# A nanobody against the strand and helices of a bacterial toxin

The surface covered by the binder lay on a bacterial toxin, or possibly one domain of it, and comprised a strand near the N-terminus and two helical stretches. It presented a mixture of aromatic, aliphatic, polar and charged side chains. The binder was a 124-residue nanobody (VHH) with the usual variable loops, CDR1, CDR2 and CDR3.

Target sequence: MTLYVLRPRAQRDIEEIWDYTAATWSVAQAEAYIRQIQRSFEMLADDPRRGRNCEDIRAGYRRFRTGSHFIFYRTLEDGVDIVRILHQSMDFEQHL

Starting nanobody: AVQLQASGGGFVQPGGSLRLSCAASGFRVILRVIGWFRQAPGKEREFVSYINGVDGSTYYEDSVKGRFTISRDNSKNTVYLQMNSLRAEDTATYYCAAAPYGGGPRSPEDYDYWGQGTQVTVSS

Structure prediction before any mutation:
Amino acid sequence: MTLYVLRPRAQRDIEEIWDYTAATWSVAQAEAYIRQIQRSFEMLADDPRRGRNCEDIRAGYRRFRTGSHFIFYRTLEDGVDIVRILHQSMDFEQHL
Amino acid sequence: AVQLQASGGGFVQPGGSLRLSCAASGFRVILRVIGWFRQAPGKEREFVSYINGVDGSTYYEDSVKGRFTISRDNSKNTVYLQMNSLRAEDTATYYCAAAPYGGGPRSPEDYDYWGQGTQVTVSS
Repeated sequence: MTLYVLRPRAQRDIEEIWDYTAATWSVAQAEAYIRQIQRSFEMLADDPRRGRNCEDIRAGYRRFRTGSHFIFYRTLEDGVDIVRILHQSMDFEQHL
Repeated sequence: AVQLQASGGGFVQPGGSLRLSCAASGFRVILRVIGWFRQAPGKEREFVSYINGVDGSTYYEDSVKGRFTISRDNSKNTVYLQMNSLRAEDTATYYCAAAPYGGGPRSPEDYDYWGQGTQVTVSS
């Protein structure tokens, strides 16, 4: 079984993305967008190399774009550890 | 504050039905794994079922498959466990719990938040 684990802060990132998207557009759009992000977790768990190495920001981390956000994660023996989900406009060093 | 409130337990004869409710506050059930566990006196807390994330995927422990159905009402931020064809061995305190989205958490240690239990008693 290929696994992914969300750290508590990443779980809060998803909740904040939901709240913002639902308030700005609609609940239906928030559901669709969060579903897209969650499918990205599954794809990364299957093949952690899909994301790019981001040694210039944080050693040992990889990142993967999904919509207007980047998923930051670390590779595990059998899956990935989801560290943060940050909007593309954010200063990643400040938030990692 | 995060709270989970389990309710709907009671006394029922074998073959009967009950519907448990797990109302959540402080987070959205659609963004987490919500699981049901049960514990009979003198036994360890055992996994019953979960519903996971936005896609609503579900999983059931073998002994309850076909008899129990987990579901949710996102507008009420509530998860339900419909229990049909109840048997004496289903007698237990039932707990709902929440875990971060992802994986297939089946152990109590995987769940971060726990509700208070609701008693289900199946007897003649």

All structures and outcomes described here came from computation, and none from measurement. Residues were numbered sequentially along each chain, without an antibody numbering scheme. Every edit was made in the nanobody, and each mutant was built on and compared with the incumbent, the best design up to that point. The first incumbent was the starting design, which could not be placed reliably on the toxin.

## 1. Mutant R32Q

R32Q exchanged a positively charged CDR1 arginine, whose contacts were unknown, for a neutral glutamine. The predicted effect was negative, and arginine stayed. The mutant also lacked a dependable placement, so no contact could show whether the lost charge was responsible.

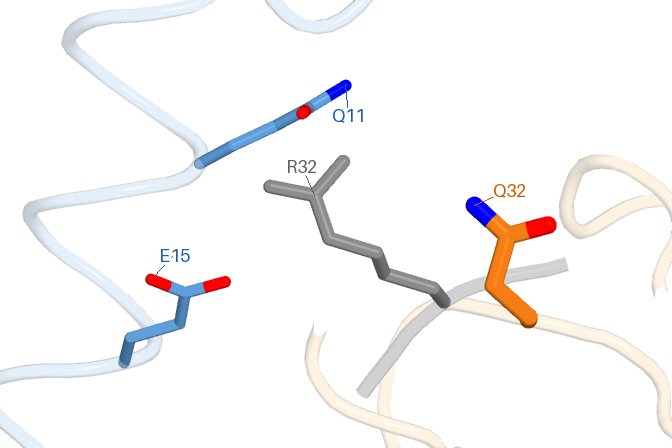
R32Q beside target Q11 and E15, with the old side chain in gray, the new one in orange and the target residues in blue. In every panel, a dashed line is a polar contact in that particular model; the discussion ignores those that don't recur across predictions.

## 2. Mutant L31H

L31H put a polar histidine ring in place of a CDR1 leucine with no assignable partners. The edit was computed to be unfavorable and was dropped. A preference for a nonpolar side chain was plausible, but the complex was too uncertain to support a structural explanation.

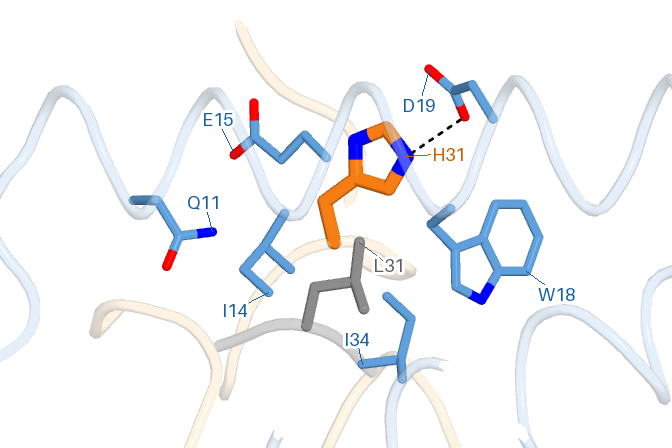
L31H among target Q11, I14, E15, W18, D19 and I34.

## 3. Mutant R28W, P100L

R28W introduced tryptophan into CDR1, while P100L removed a backbone-restraining proline from CDR3. Neither original residue had defined contacts. The modelled interaction got weaker, and the starting design remained the incumbent. With the binding geometry still unresolved, the loss could not be traced to either edit.

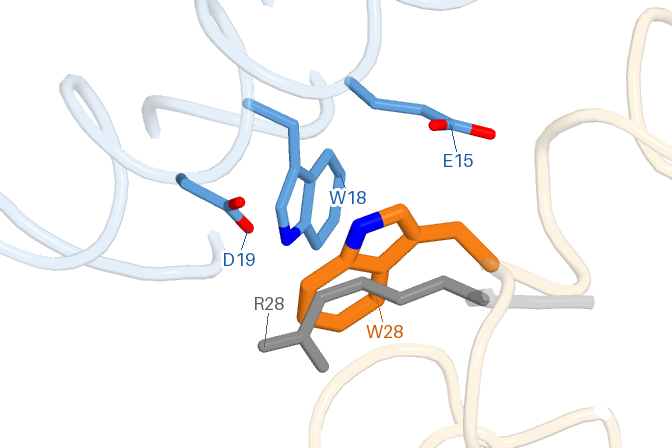
R28W with target E15, W18 and D19.

## 4. Mutant I30F

I30F replaced a branched CDR1 isoleucine, its partners likewise unknown, with aromatic phenylalanine. The edit was computed to be favorable, and the mutant became the incumbent.

The nanobody now took a well-defined position, with its F30 resting against target W18, E31, I34 and R35. The broad ring probably suited a patch formed by tryptophan, isoleucine and the hydrocarbon portions of charged side chains, where it could reach both helical stretches.

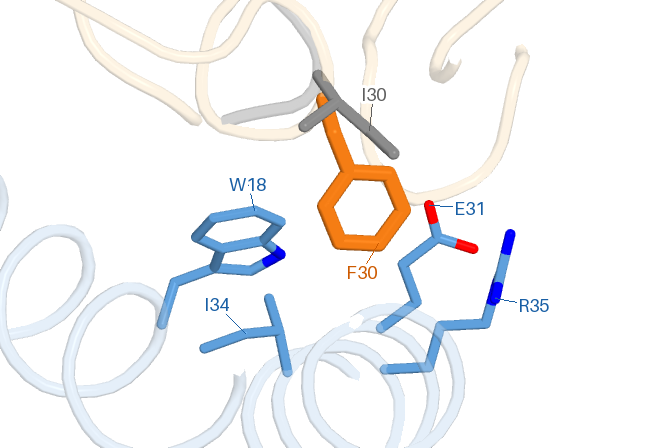
I30F with target W18, E31, I34 and R35.

## 5. Mutant V54S, D112G

V54S placed a small polar serine in CDR2, where valine had leaned on target Q38. D112G removed a CDR3 aspartate that had no consistent contact with the toxin. Together they had a negative predicted effect, and neither was kept. The nanobody's placement became uncertain again. Loss of valine's packing may have contributed, although a loosening of CDR3 by glycine could not be excluded.

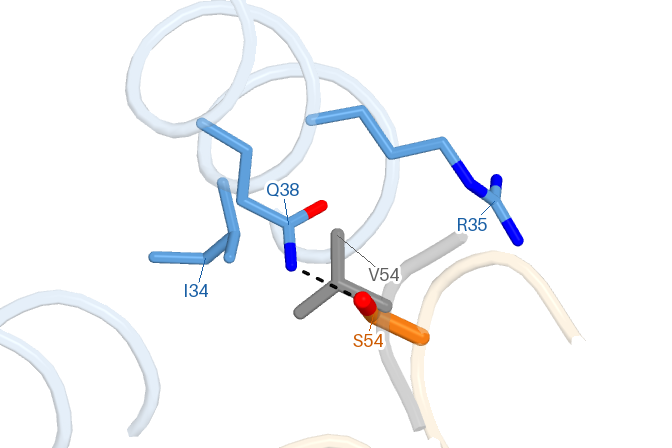
V54S near target I34, R35 and Q38.

## 6. Mutant R28A

R28A cut a CDR1 arginine that had lain against target W18 back to a methyl group. The modelled interaction got weaker, so R28 was retained. No reliable complex emerged, but alanine presumably lacked the reach and charge that let arginine engage an indole ring and its surroundings.

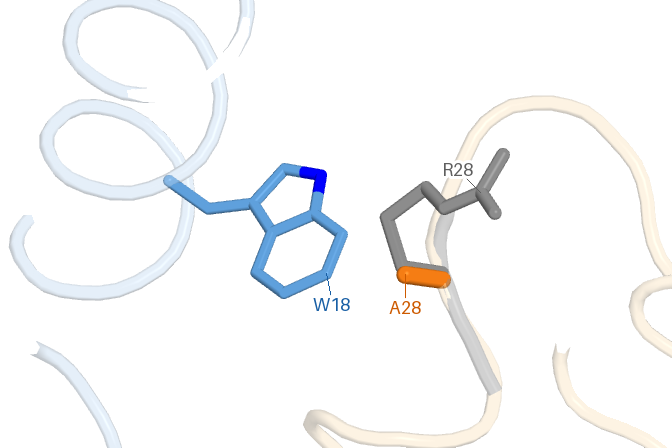
R28A beside target W18.

## 7. Mutant L31W, V54E

L31W enlarged a CDR1 leucine that had packed against target E15, W18 and I34 while its backbone hydrogen-bonded to target Q11. V54E put an acid in place of the valine touching target Q38. The pair was computed to be strongly unfavorable and was discarded.

The mutant had no trustworthy placement. Tryptophan might have crowded a space that fitted leucine, and glutamate might have been costly to strip of water, but their effects could not be separated.

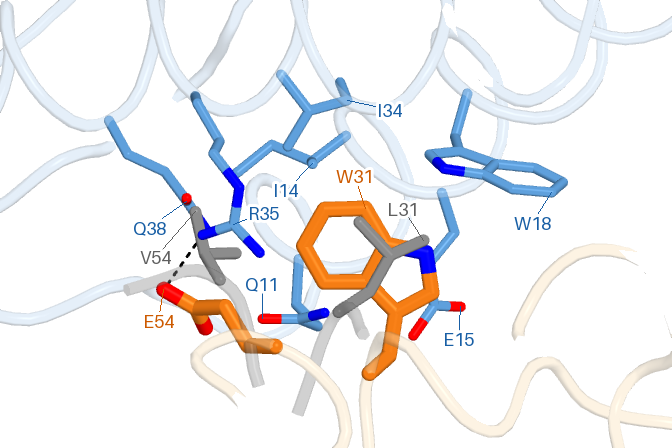
L31W and V54E with target Q11, I14, E15, W18, I34, R35 and Q38.

## 8. Mutant G102M, G103T

G102M and G103T gave side chains to adjacent CDR3 glycines, each of which had only grazed target Y4. The predicted effect was large and positive, and both edits joined I30F in the incumbent.

The nanobody's M102 packed against target V5. Its T103 met target L3 and formed a backbone-to-backbone hydrogen bond with target Y4, along with a further hydrogen bond to that residue's backbone. Nanobody Y101 also changed partners: it gave up its hydrogen bond to target Y4 and its packing against Y4 and Q38, and gained backbone pairing with target L6 and contact with I34.

This pattern suggested that CDR3 had lined up along the toxin's strand. Glycine is costly to hold in one conformation, whereas threonine favors an extended backbone and methionine offers an adaptable nonpolar surface. Neither edit was tested alone, so the credit belonged to the pair.

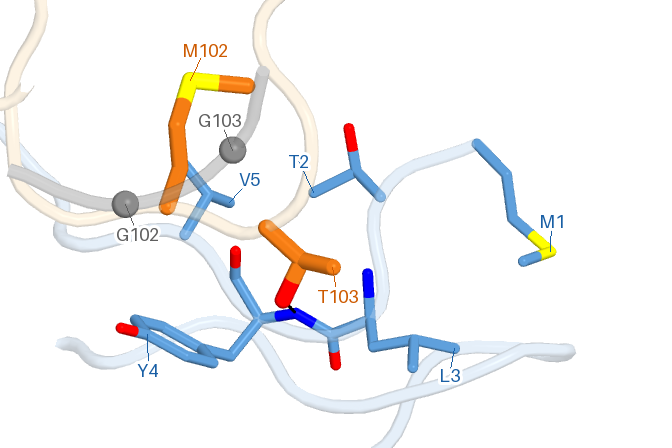
G102M and G103T alongside target M1, T2, L3, Y4 and V5.

## 9. Mutant R28L

R28L substituted leucine for an arginine that, in this incumbent, both touched target W18 and formed a salt bridge with target D19. The modelled interaction got much weaker, and the edit was rejected. Leucine still reached W18 but could not pair with the aspartate. Nonpolar contact alone therefore seemed insufficient at a position where arginine supplied both packing and a complementary charge.

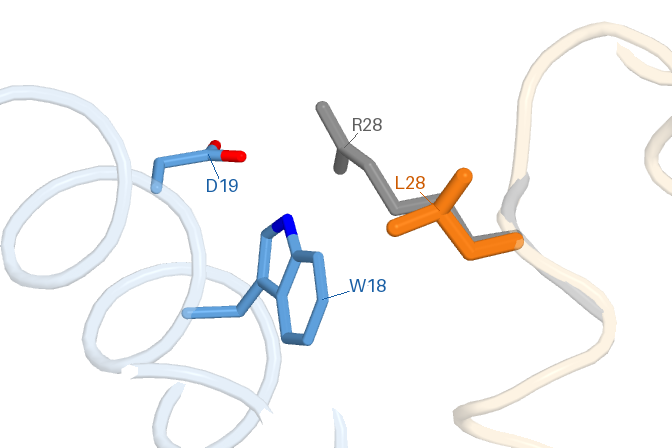
R28L with target W18 and D19.

## 10. Mutant V54D

V54D introduced aspartate where the CDR2 valine had nestled against target I34, R35 and Q38, its backbone hydrogen-bonded to R35. This was computed to be unfavorable, and valine stayed.

Aspartate preserved the backbone bond and the Q38 contact but lost the packing against I34 and R35. Nanobody D55 was also no longer close to the like-charged target E42, a relief that evidently did not compensate. Despite the nearby arginine, the site appeared to reward nonpolar surface more than negative charge.

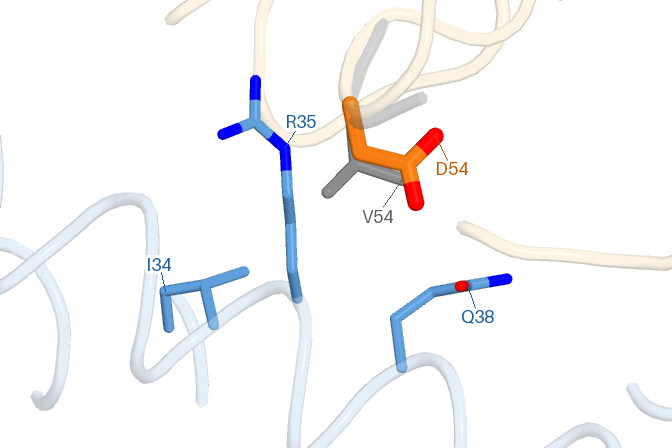
V54D with target I34, R35 and Q38.

## 11. Mutant Y101L

Y101L exchanged a CDR3 tyrosine for the smaller leucine. The tyrosine had packed against target L6 and I34, with its backbone hydrogen-bonded to target Q11 and to the backbone of L6. The modelled interaction got stronger, making this mutant the incumbent.

Leucine kept the backbone bonds and the L6 packing but no longer touched I34. In CDR2, nanobody N52 and D55 gained hydrogen bonds to target Q38. The benefit may thus have been indirect, with a compact side chain leaving Q38 room to engage another loop.

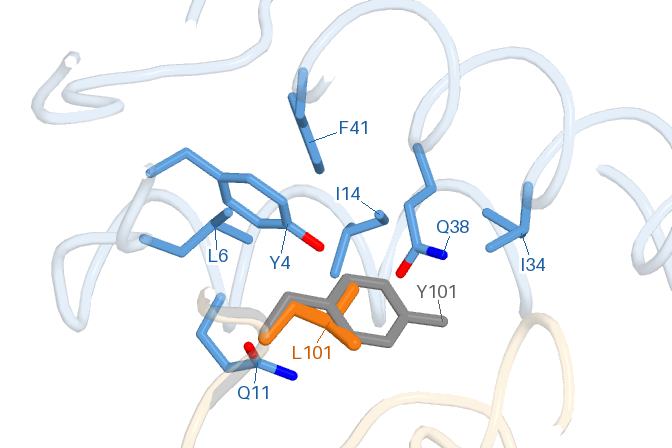
Y101L among target Y4, L6, Q11, I14, I34, Q38 and F41.

## 12. Mutant V54Q, L101W

V54Q put a longer, polar side chain in place of the valine contacting target I34, R35 and Q38, and L101W enlarged the leucine resting on target L6. The predicted effect was strongly negative, and the incumbent stood.

Glutamine retained only packing against R35. Tryptophan preserved leucine's contacts and also reached target I34, Q38 and F41, yet nanobody N52 and D55 lost their hydrogen bonds to Q38. The added bulk may have displaced useful polar contacts, though the edit within CDR2 could equally have disturbed them.

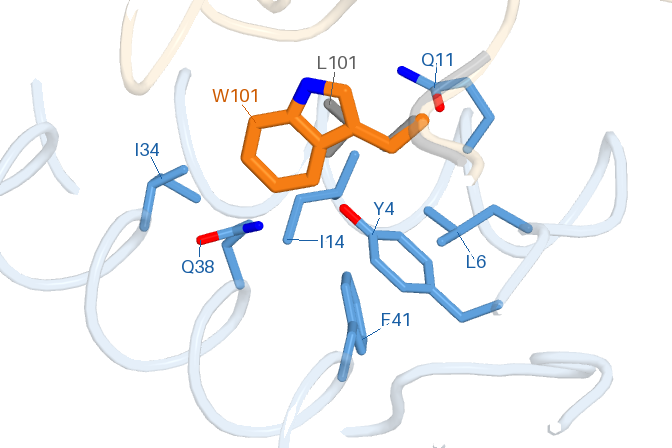
L101W among target Y4, L6, Q11, I14, I34, Q38 and F41.

## 13. Mutant F30I, M102G

F30I and M102G restored two starting residues. The phenylalanine had touched target W18, E31 and I34, and the methionine target V5. The combination was computed to be unfavorable and was not carried forward. Isoleucine reached only E31, while glycine merely brushed target Y4 and V5. Thinner packing on both the helices and the strand was the likely cause, with each edit's share unknown.

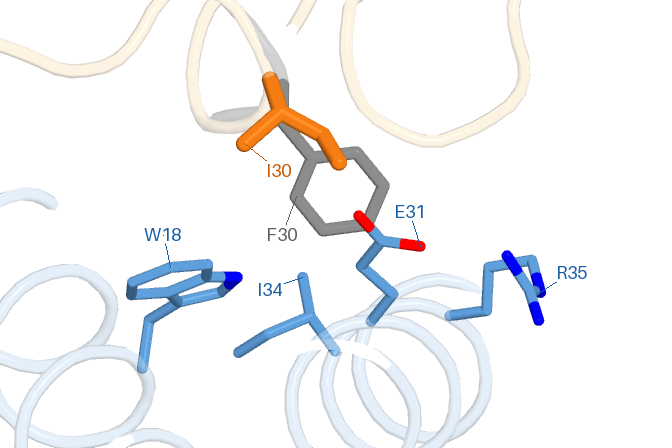
F30I with target W18, E31, I34 and R35.

## 14. Mutant V54Y, P100L

V54Y brought a large ring to the position contacting target I34, R35 and Q38, and P100L replaced a proline lying against target Q11. The modelled interaction got far weaker, and both edits were dropped. The nanobody could no longer be positioned with confidence, so contacts gave no explanation. Crowding at CDR2 and an altered CDR3 shape were both possible.

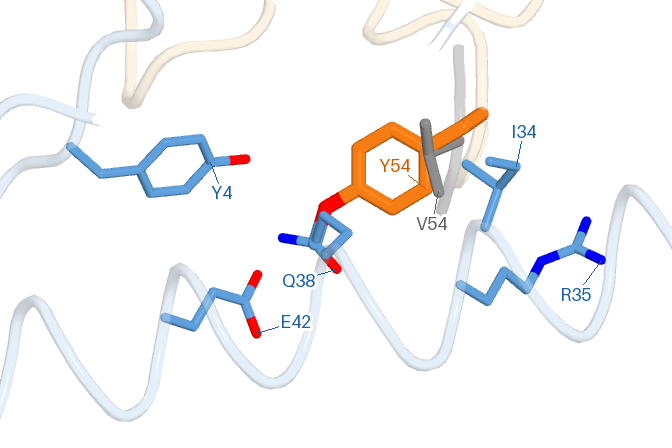
V54Y with target Y4, I34, R35, Q38 and E42.

## 15. Mutant R28Y, L101N

R28Y replaced the arginine engaging target W18 and D19, while L101N put an amide where leucine had packed against target L6 and paired with its backbone. The predicted effect was large and negative, leaving the incumbent in place.

Tyrosine touched W18 but formed no salt bridge. Asparagine kept the backbone bond to target Q11, packed against target Y4 and hydrogen-bonded to Y4 and Q38, but lost its hold on L6. Nanobody N52 also lost its bond to Q38. The missing salt bridge echoed R28L and might have sufficed, although disrupted strand pairing could have added to the cost.

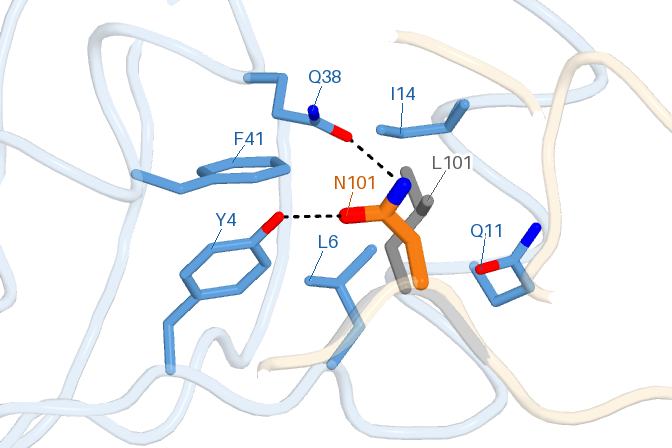
L101N among target Y4, L6, Q11, I14, Q38 and F41.

## 16. Mutant F30Y

F30Y added a hydroxyl to the CDR1 ring that rested against target W18, E31 and I34. The predicted effect was about neutral, and phenylalanine was retained.

Tyrosine contacted only W18. Elsewhere, nanobody R28, L31 and P100 lost their packing against target W18, I34 and Q11, respectively. The contacts did not explain why these losses cost so little. Taken with the isoleucine variants, the result suggested that an aromatic ring against W18 was what mattered most at this position.

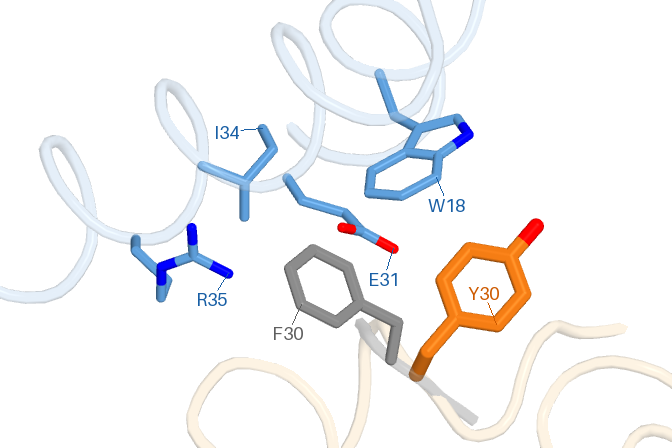
F30Y with target W18, E31, I34 and R35.

## The final design and the toxin's preferences

The best design overall was mutant 11, which carried I30F, Y101L, G102M and G103T. Its modelled interaction was far stronger than that of the starting design, and its interface was predicted with confidence.

Final nanobody: AVQLQASGGGFVQPGGSLRLSCAASGFRVFLRVIGWFRQAPGKEREFVSYINGVDGSTYYEDSVKGRFTISRDNSKNTVYLQMNSLRAEDTATYYCAAAPLMTGPRSPEDYDYWGQGTQVTVSS

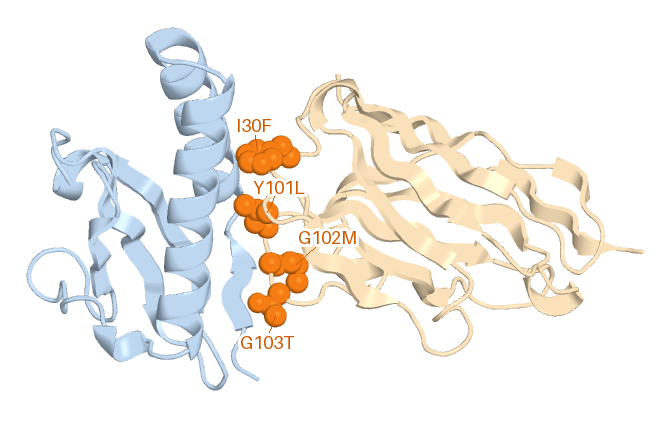
The whole final complex, with the target in pale blue, the nanobody in pale orange and the side chains that differ from the start as orange spheres.

On the helices, the predictions favored a CDR1 that combined nonpolar packing with positive charge. Nanobody position 30 called for an aromatic ring against target W18, and position 31 for leucine against target E15, W18 and I34. Nanobody R28 and R32 formed salt bridges with target D19 and E15, respectively. In CDR2, a compact valine at position 54 fitted against target I34, R35 and Q38, flanked by nanobody N52 and D55 as hydrogen-bond partners for Q38.

Along the strand, the predictions favored a CDR3 that paired its backbone with target Y4 and L6. Nanobody P100 rested on target Q11, followed by a medium-sized aliphatic residue at 101 and the methionine and threonine pair at 102 and 103, which covered target V5 and L3.

The predictions argued against removing the charge at nanobody position 28 or 32, placing histidine at 31 or aspartate at 54, and leaving glycines at both 102 and 103. Bulky rings at 31 and 54, other polar residues at 54, leucine at 100, and tryptophan or asparagine at 101 also appeared in disfavored mutants, but only alongside other edits, so the case for avoiding each was less certain.